The target is an auxin-responsive protein from Triticinae.

Target sequence: MEPVDAQLRLGPPSSGGALAATDRKYVKVSIQGAPYLRQVDLRAYGGYAELRAALLSLTGQQLDLAVAYEDEDGDLMLVGDLPWDMFVDSCKKLLIYKRRLI

Starting minibinder: SPKKRESRYLRLFLNIYTILNAEQFKIFSDAFVDGGPKAAIAALEELGGELEGEDREELQARRDEMAKMYAEDPKALAAFKPKFLQFFQ

Predicted starting complex, target first:
């Protein structure tokens, strides 16, 4: 069941109509403390810098974020170790952790 | 496996990250980076003394978990330092 949450997705506008399945890769984003899951299209970004900017926007521009991902095995992995294309292929879920402010 | 073990370490550190504030996490982080797993475990004990209620209980559980991981494979936990630095520094 796909949620009706296109307004919660981040990424450049699609250039028109249906694209091939390999042009998109939506992954869920779990933000610690947030009441909903969000989604991003990893293929909409050219690299980690663009991903980080998109995630900051999702969190209301909070700068003190820790970002991890789950791979196909459910193992928690560091973001940034892999070449971008390999990361996009292996990522199943992003997890954003926020440090306690007080 | 090493991947699964490191996943467990990262989950532990992220859980600690969410319990502590920035000043407290810096104390923990500096202890791990400078003194290794034993110093980090000791830092969690001291920091837990500054917390109350659910936060204290949760940090104590993370301390106990870290102590168990250290006992299981002291070298592997100590060797996680470069990835810890990459993620939290």
């Amino acid at each position: 069941m796909e949620p009706v949450d296109a307004q919660l997705r981040l990424g450049p506008p699609s250039s028109g109509g249906a694209l091939a399945a390999t042009d998109r890769k939506y992954v869920k984003v779990s933000i610690q403390g947030a009441p909903y899951l969000r989604q991003v299209d990893l293929r909409a970004y050219g690299g980690y810098a663009e991903l980080r900017a998109a995630l900051l926007s999702l969190t209301g521009q909070q700068l003190d974020l820790a970002v991890a991902y789950e791979d196909e095995d459910g193992d928690l992995m560091l973001v940034g170790d892999l070449p971008w294309d390999m990361f996009v292929d292996s990522c199943k879920k992003l997890l954003i952790y926020k440090r306690r402010l007080i | 496996s090493p991947k699964k073990r490191e996943s467990r370490y990262l989950r532990l550190f992220l859980n600690i990250y969410t319990i502590l504030n920035a000043e407290q996490f810096k104390i923990f982080s500096d202890a791990f980076v400078d003194g290794g797993p034993k110093a980090a475990i000791a830092a969690l004990e001291e920091l837990g003394g500054e917390l109350e209620g659910e936060d204290r209980e949760e940090l104590q559980a993370r301390r106990d978990e870290m102590a168990k991981m250290y006992a299981e494979d002291p070298k592997a936990l100590a060797a996680f330092k470069p990835k810890f630095l990459q993620f939290f520094q």

Every structure and outcome here is a computed prediction, and none has been measured in a laboratory.

The predicted binding outlook for Leu10→Ile is positive against the starting design. Both side chains pack from the binder's first helix against target Leu76, Met77 and Leu78. Elsewhere, binder Gln86 loses its hydrogen bond to target Asp81 and binder Phe87 leaves target Ala68. Isoleucine may fit the hydrophobic patch more closely, but the contacts do not explain the gain. This variant becomes the parent, the design on which further mutations are made.

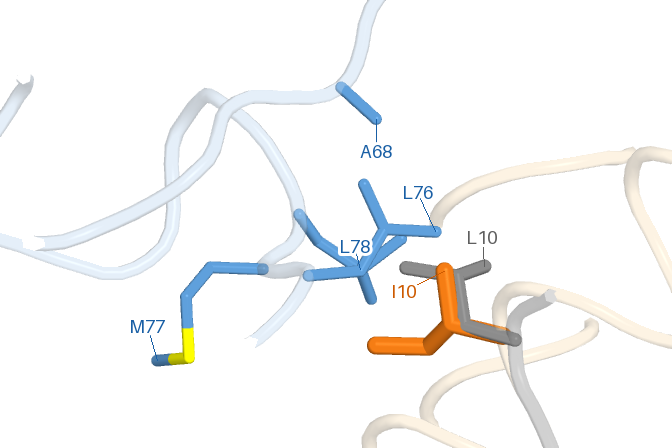
Leu10→Ile beside target Ala68, Leu76, Met77 and Leu78, with the old side chain gray, the new one orange and target residues blue. Dashes in these pictures mark polar contacts in a single prediction; only those that persist from model to model count as bonds in the text.

The modeled complex suggests that Arg11→Phe/Thr18→Asp/Asn21→Asp/Ala22→Glu greatly loosens binding relative to the parent. Phe11 still rests on target Leu76. Asp18 hydrogen-bonds to target Gln32 but gives up threonine's packing on Tyr97, Asp21 finds no lasting partner, and Glu22 loses alanine's contact with target Arg99. Binder Tyr17 also loses its hold on target Lys98 and the Asp64 backbone. The added carboxylates may unsettle this end of the interface, though no single mutation can be blamed.

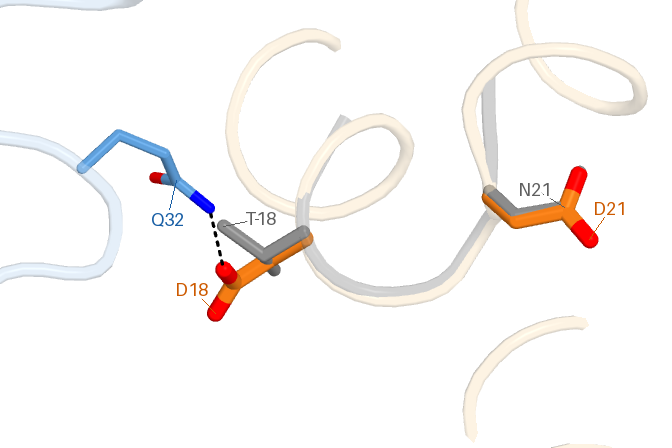
Thr18→Asp and Asn21→Asp with target Gln32, the parent overlaid on the variant's pose.

The prediction flags Leu14→Ile as probably much looser than the parent. Either residue packs from the first helix against target Tyr97, so the contacts alone do not account for the drop. Isoleucine branches closer to the backbone, which may spoil the fit against the aromatic ring. The swap that helps at position 10 evidently does not transfer one helical turn along.

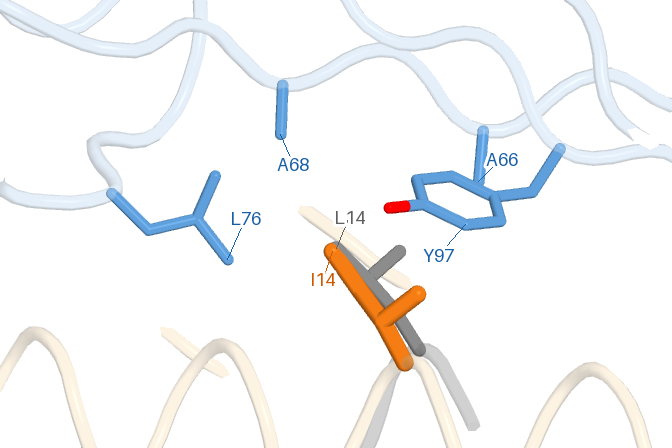
Leu14→Ile with target Ala66, Ala68, Leu76 and Tyr97.

The predicted affinity of the Lys3→Gln/Tyr17→His/Lys83→Ala/Phe87→Arg variant falls sharply. It has no reliable placement on the target, so only the parent's contacts offer clues. There, Lys3 forms salt bridges with target Asp71, Asp73 and Asp75, while Tyr17 hydrogen-bonds to the target's Asp64 backbone and packs on Ala66, Tyr97, Lys98 and Arg99. In the fifth helix, Phe87 covers target Ala66, Val67 and Leu78, and Lys83 is marginal. Removing a charged anchor and shrinking an aromatic one, while putting charge on a hydrophobic patch, is plausibly too much at once.

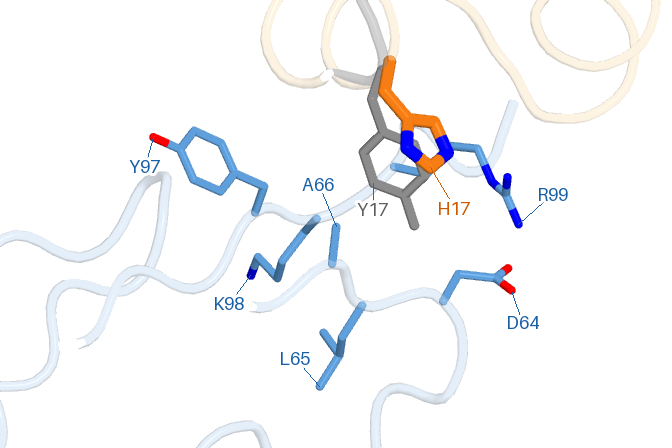
Tyr17→His overlaid on the parent's pose, with target Asp64, Leu65, Ala66, Tyr97, Lys98 and Arg99.

Applied to the parent, Lys3→Glu/Ile10→Val/Leu14→Phe/Asn21→Asp is predicted to disfavor binding strongly. This variant cannot be placed with confidence either. In the parent's arrangement, Glu3 would face the target's aspartates with like charge, Val10 would offer less surface to target Leu76, Met77 and Leu78, and Phe14 might crowd target Tyr97. Asn21 has little contact to lose. These possible causes cannot be separated.

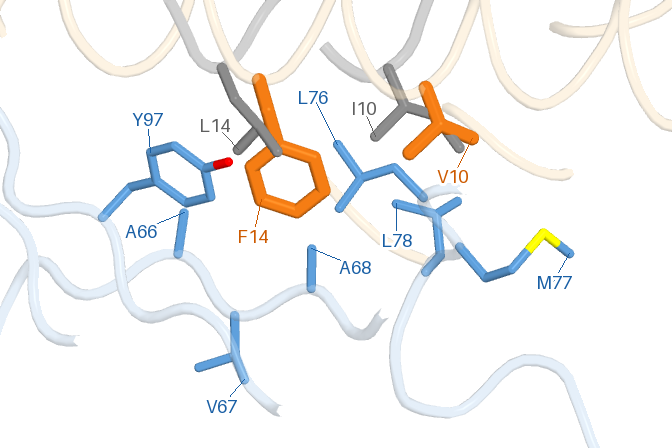
Leu14→Phe and Ile10→Val with target Ala66, Val67, Ala68, Leu76, Met77, Leu78 and Tyr97.

For Arg11→Lys, the computed binding outlook is neutral. Lysine lies against target Leu76 from the first helix, as arginine does. Both have a long aliphatic stem and a positive tip, so the contact probably has no need of arginine's guanidinium group. The parent keeps Arg11.

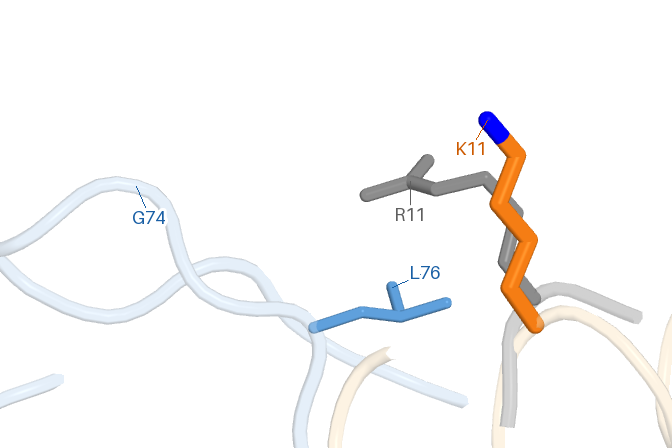
Arg11→Lys with target Gly74 and Leu76.

In the modeled complex, Asn21→Pro leaves binding essentially unchanged. Asn21 sits in the loop after the first helix and only grazes target Arg99, Arg100 and Ile102. Proline settles against Ile102, a reasonable nonpolar pairing, but a contact with the target's last residue seems to be worth little. The mutation is not carried forward.

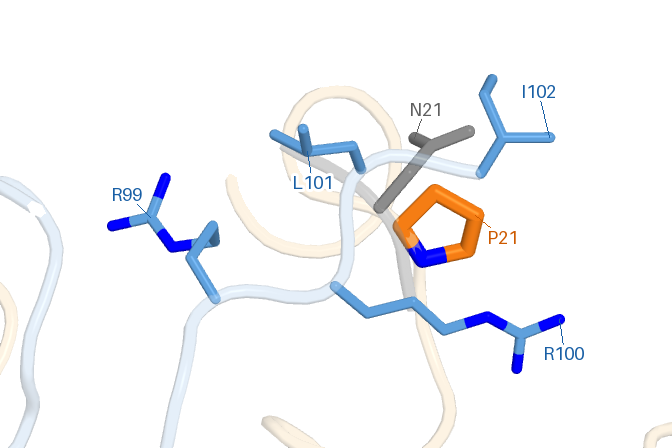
Asn21→Pro with target Arg99, Arg100, Leu101 and Ile102.

Lys3→Ala/Lys4→Glu/Ala22→Glu/Asp55→Gly is predicted to bind more loosely than the parent. Lys3 loses its salt bridges to the target's acidic cluster and Lys4 its bridge to Asp75, which both replacements merely brush. Gly55, in the fourth helix, gives up the bridge to target Arg100. Glu22 still packs on target Arg99 but brings like charge close to target Asp64. Every mutation worsens the charge match, a plausible shared cause.

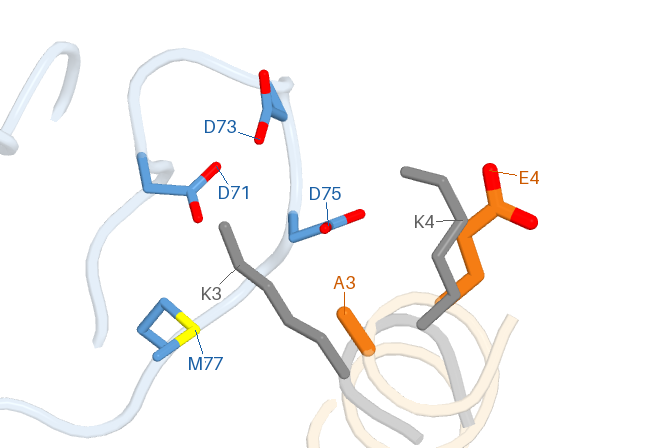
Lys3→Ala and Lys4→Glu with target Asp71, Asp73, Asp75 and Met77.

The Lys3→Tyr variant's affinity for the target is predicted to decrease. Tyrosine packs on target Met77 but forfeits lysine's salt bridges with Asp71, Asp73 and Asp75. Because the mutation stands alone, it is the clearest evidence that positive charge at the start of the first helix matters more than added aromatic packing.

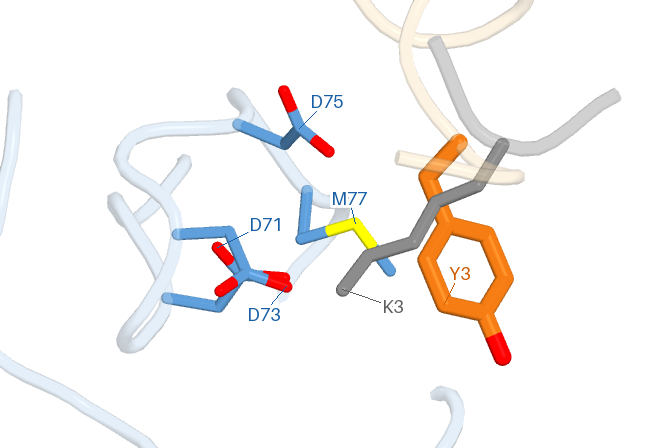
Lys3→Tyr with target Asp71, Asp73, Asp75 and Met77.

Introduced into the parent, Gln86→Met favors binding in the prediction. Gln86, in the fifth helix, only skims target Gly80 and Asp81, and methionine makes no consistent target contact in this model. Direct contacts therefore do not explain the improvement. Methionine may suit the helix or its nonpolar surroundings better than a largely unpartnered amide does. This variant becomes the parent.

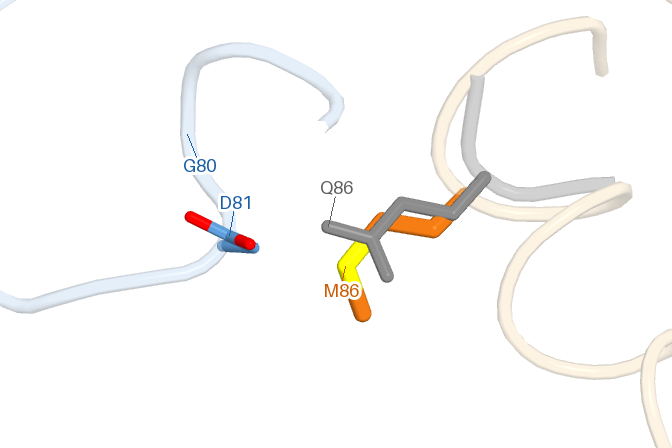
Gln86→Met with target Gly80 and Asp81.

With Met86 in place, the predicted outlook for Arg11→Lys is again neutral. Packing on target Leu76 is preserved, supporting the view that either long basic side chain serves here. Arg11 stays.

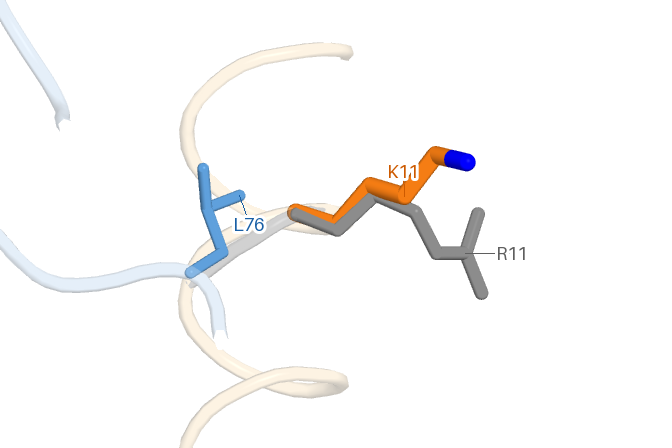
Arg11→Lys with target Leu76.

Modeling suggests that Leu51→Met makes no appreciable difference to binding. This binder loop position has only a glancing contact with target Arg100 as leucine and no steady one as methionine. Binder Asn21 picks up packing on Arg100, without evident benefit. Position 51 appears peripheral, and the parent keeps leucine.

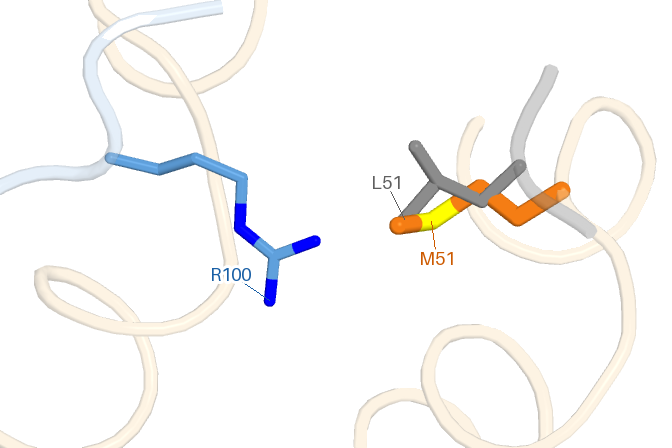
Leu51→Met with target Arg100.

The prediction flags Glu6→Gln/Ala22→Ser/Asp64→Asn/Phe87→Leu as probably tighter than the parent. At the start of the second helix, Ser22 hydrogen-bonds to target Asp64 and Arg99, where alanine makes only fleeting contact with the target. Gln6 brushes target Met77, and the binder's own position 64 stays clear of the interface. Phe87, which in this parent spans target Leu78 through Asp81, gives way to a leucine that packs on Leu78 alone. Binder Lys3, Phe25 and Lys83 gain packing on target Met77, Arg99 and Leu78, respectively.

The serine's hydrogen bonds are an attractive explanation, and removing negative charge may also help near the target's aspartates, but no variant isolates either effect. All four mutations pass into the new parent.

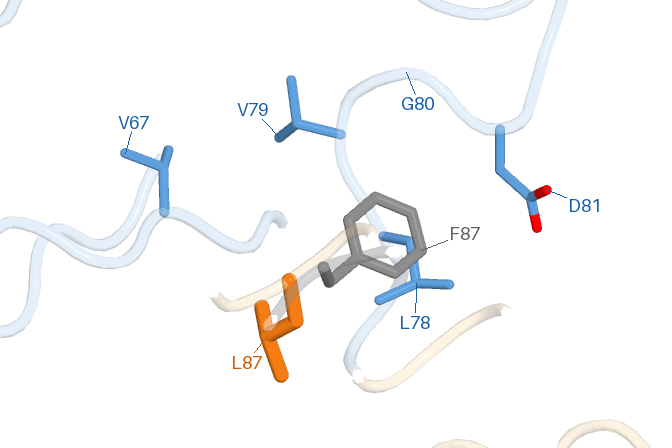
Phe87→Leu with target Val67, Leu78, Val79, Gly80 and Asp81.

Computed affinity drops steeply for the Ile10→Pro variant, which has no dependable pose. Isoleucine packs on target Leu76, Met77 and Leu78 from the middle of the first helix. Proline offers less reach and lacks the backbone NH needed for helical hydrogen bonding, so it probably distorts the helix that carries much of the interface.

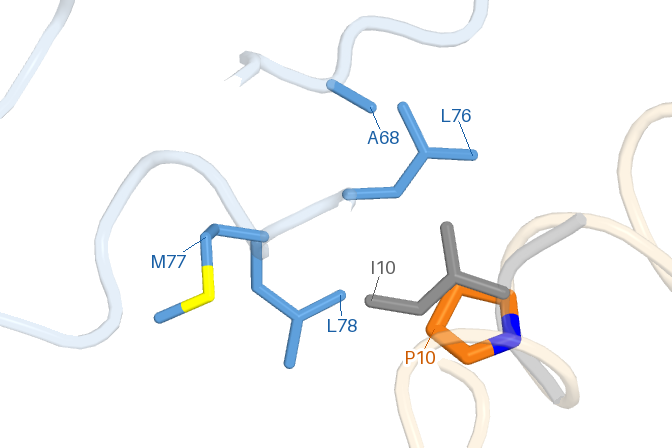
Ile10→Pro overlaid on the parent's pose, with target Ala68, Leu76, Met77 and Leu78.

Applied to the parent, Lys3→His/Ile19→His/Leu20→Asn/Lys83→Ile is expected to disfavor binding heavily. His3 keeps the packing on target Asp75 and Met77, but offers hydrogen bonds to Asp71 and Asp75 in place of salt bridges. Ile83 stays on target Leu78 and loses the bridge to Asp81. Positions 19 and 20, where the first helix ends, hardly meet the target before or after. Lost charge pairing may be compounded by polar residues disturbing the binder's own packing, though the contacts cannot show that.

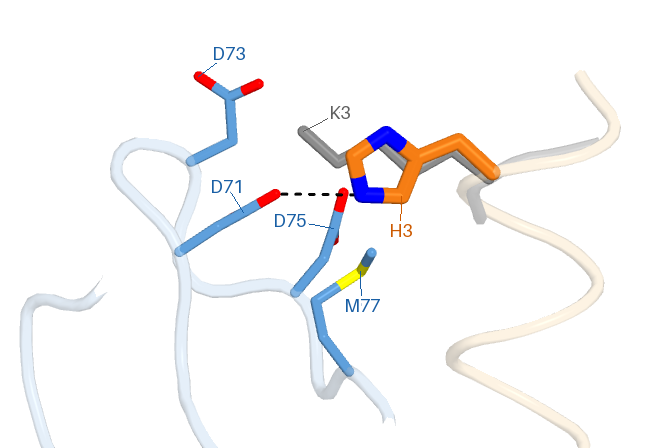
Lys3→His with target Asp71, Asp73, Asp75 and Met77.

The predicted binding outlook for Arg11→Trp/Tyr17→Lys/Ile19→Gln/Ser22→Asp is strongly negative. Trp11 keeps the contact with target Leu76, and position 19 has little contact to lose. Lys17, however, only grazes target Gln32 and Lys98, abandoning tyrosine's broad packing and its hydrogen bonds to the target's Asp64 and Leu65 backbone. Asp22 loses serine's bonds to target Asp64 and Arg99. Binder Asn21, Phe25 and Asp55 also let go of target Ile102, Arg99 and Arg100, respectively. This side of the interface seems to release as a unit, plausibly led by positions 17 and 22.

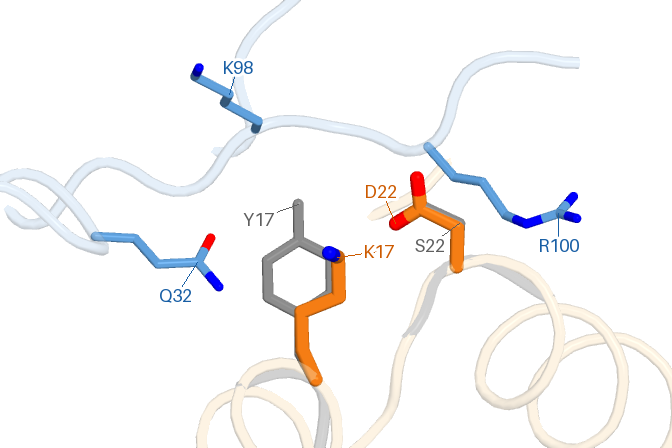
Tyr17→Lys and Ser22→Asp with target Gln32, Lys98 and Arg100, the parent overlaid on the variant's pose.

The model suggests that Lys3→Glu/Tyr17→Gln/Asp55→Glu/Leu87→Ser loosens binding greatly, and it gives no trustworthy placement. Judging from the parent, Glu3 would repel the target's acidic cluster, Gln17 would lack the ring that packs around target Tyr97, and Ser87 would withdraw hydrophobic cover from target Leu78. Glu55 retains the charge that pairs with target Arg100 and looks the mildest change, but it is not tested alone.

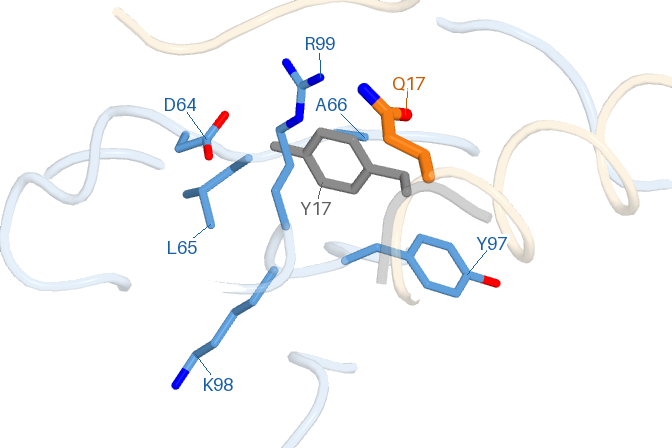
Tyr17→Gln with target Asp64, Leu65, Ala66, Tyr97, Lys98 and Arg99.

The best design overall is the last parent, Glu6→Gln/Leu10→Ile/Ala22→Ser/Asp64→Asn/Gln86→Met/Phe87→Leu. It is predicted to bind far better than the starting design, with a confidently modeled interface.

Final minibinder: SPKKRQSRYIRLFLNIYTILNSEQFKIFSDAFVDGGPKAAIAALEELGGELEGEDREELQARRNEMAKMYAEDPKALAAFKPKFLMLFQ

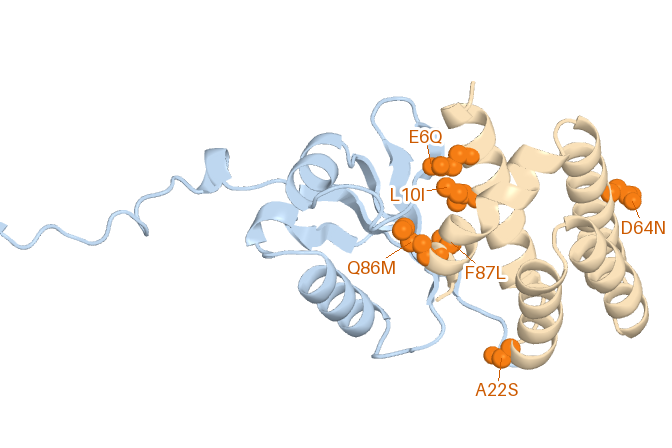
The final complex, with the target pale blue, the binder pale orange and side chains that differ from the start shown as orange spheres.

The predictions favor a binder whose first helix matches the target's chemistry along its length. It starts with positive charge: Lys3 meets target Asp71, Asp73 and Asp75, and Lys4 adds to the pairing with Asp75. Ser7 hydrogen-bonds to the backbone of target Leu76. The middle needs precisely shaped aliphatic residues, with isoleucine preferred at 10 against target Leu76 through Leu78 and leucine at 14 against Tyr97. Arginine or lysine serves at 11. Tyr17 combines aromatic packing with hydrogen bonds to the target backbone, and Thr18 packs on target Gln32 and Tyr97. Every variant replacing Tyr17 fares much worse, although each carries other mutations too.

Around that helix, the favored design has a small polar Ser22 between target Asp64 and Arg99, Phe25 on Arg99, and an acidic Asp55 paired with Arg100. In the fifth helix, Lys83 bridges to target Asp81 and joins the nonpolar Met86 and Leu87 on Leu78, while Phe88 reaches target Ala66. Loop positions 21 and 51 tolerate proline and methionine, respectively, without gain.

The predictions argue against losing the positive charge at 3, placing proline at 10 or putting isoleucine at 14. With less certainty, because the evidence comes from combined mutations, they also discourage acidic residues at 18 or 22 and polar or charged ones at 87.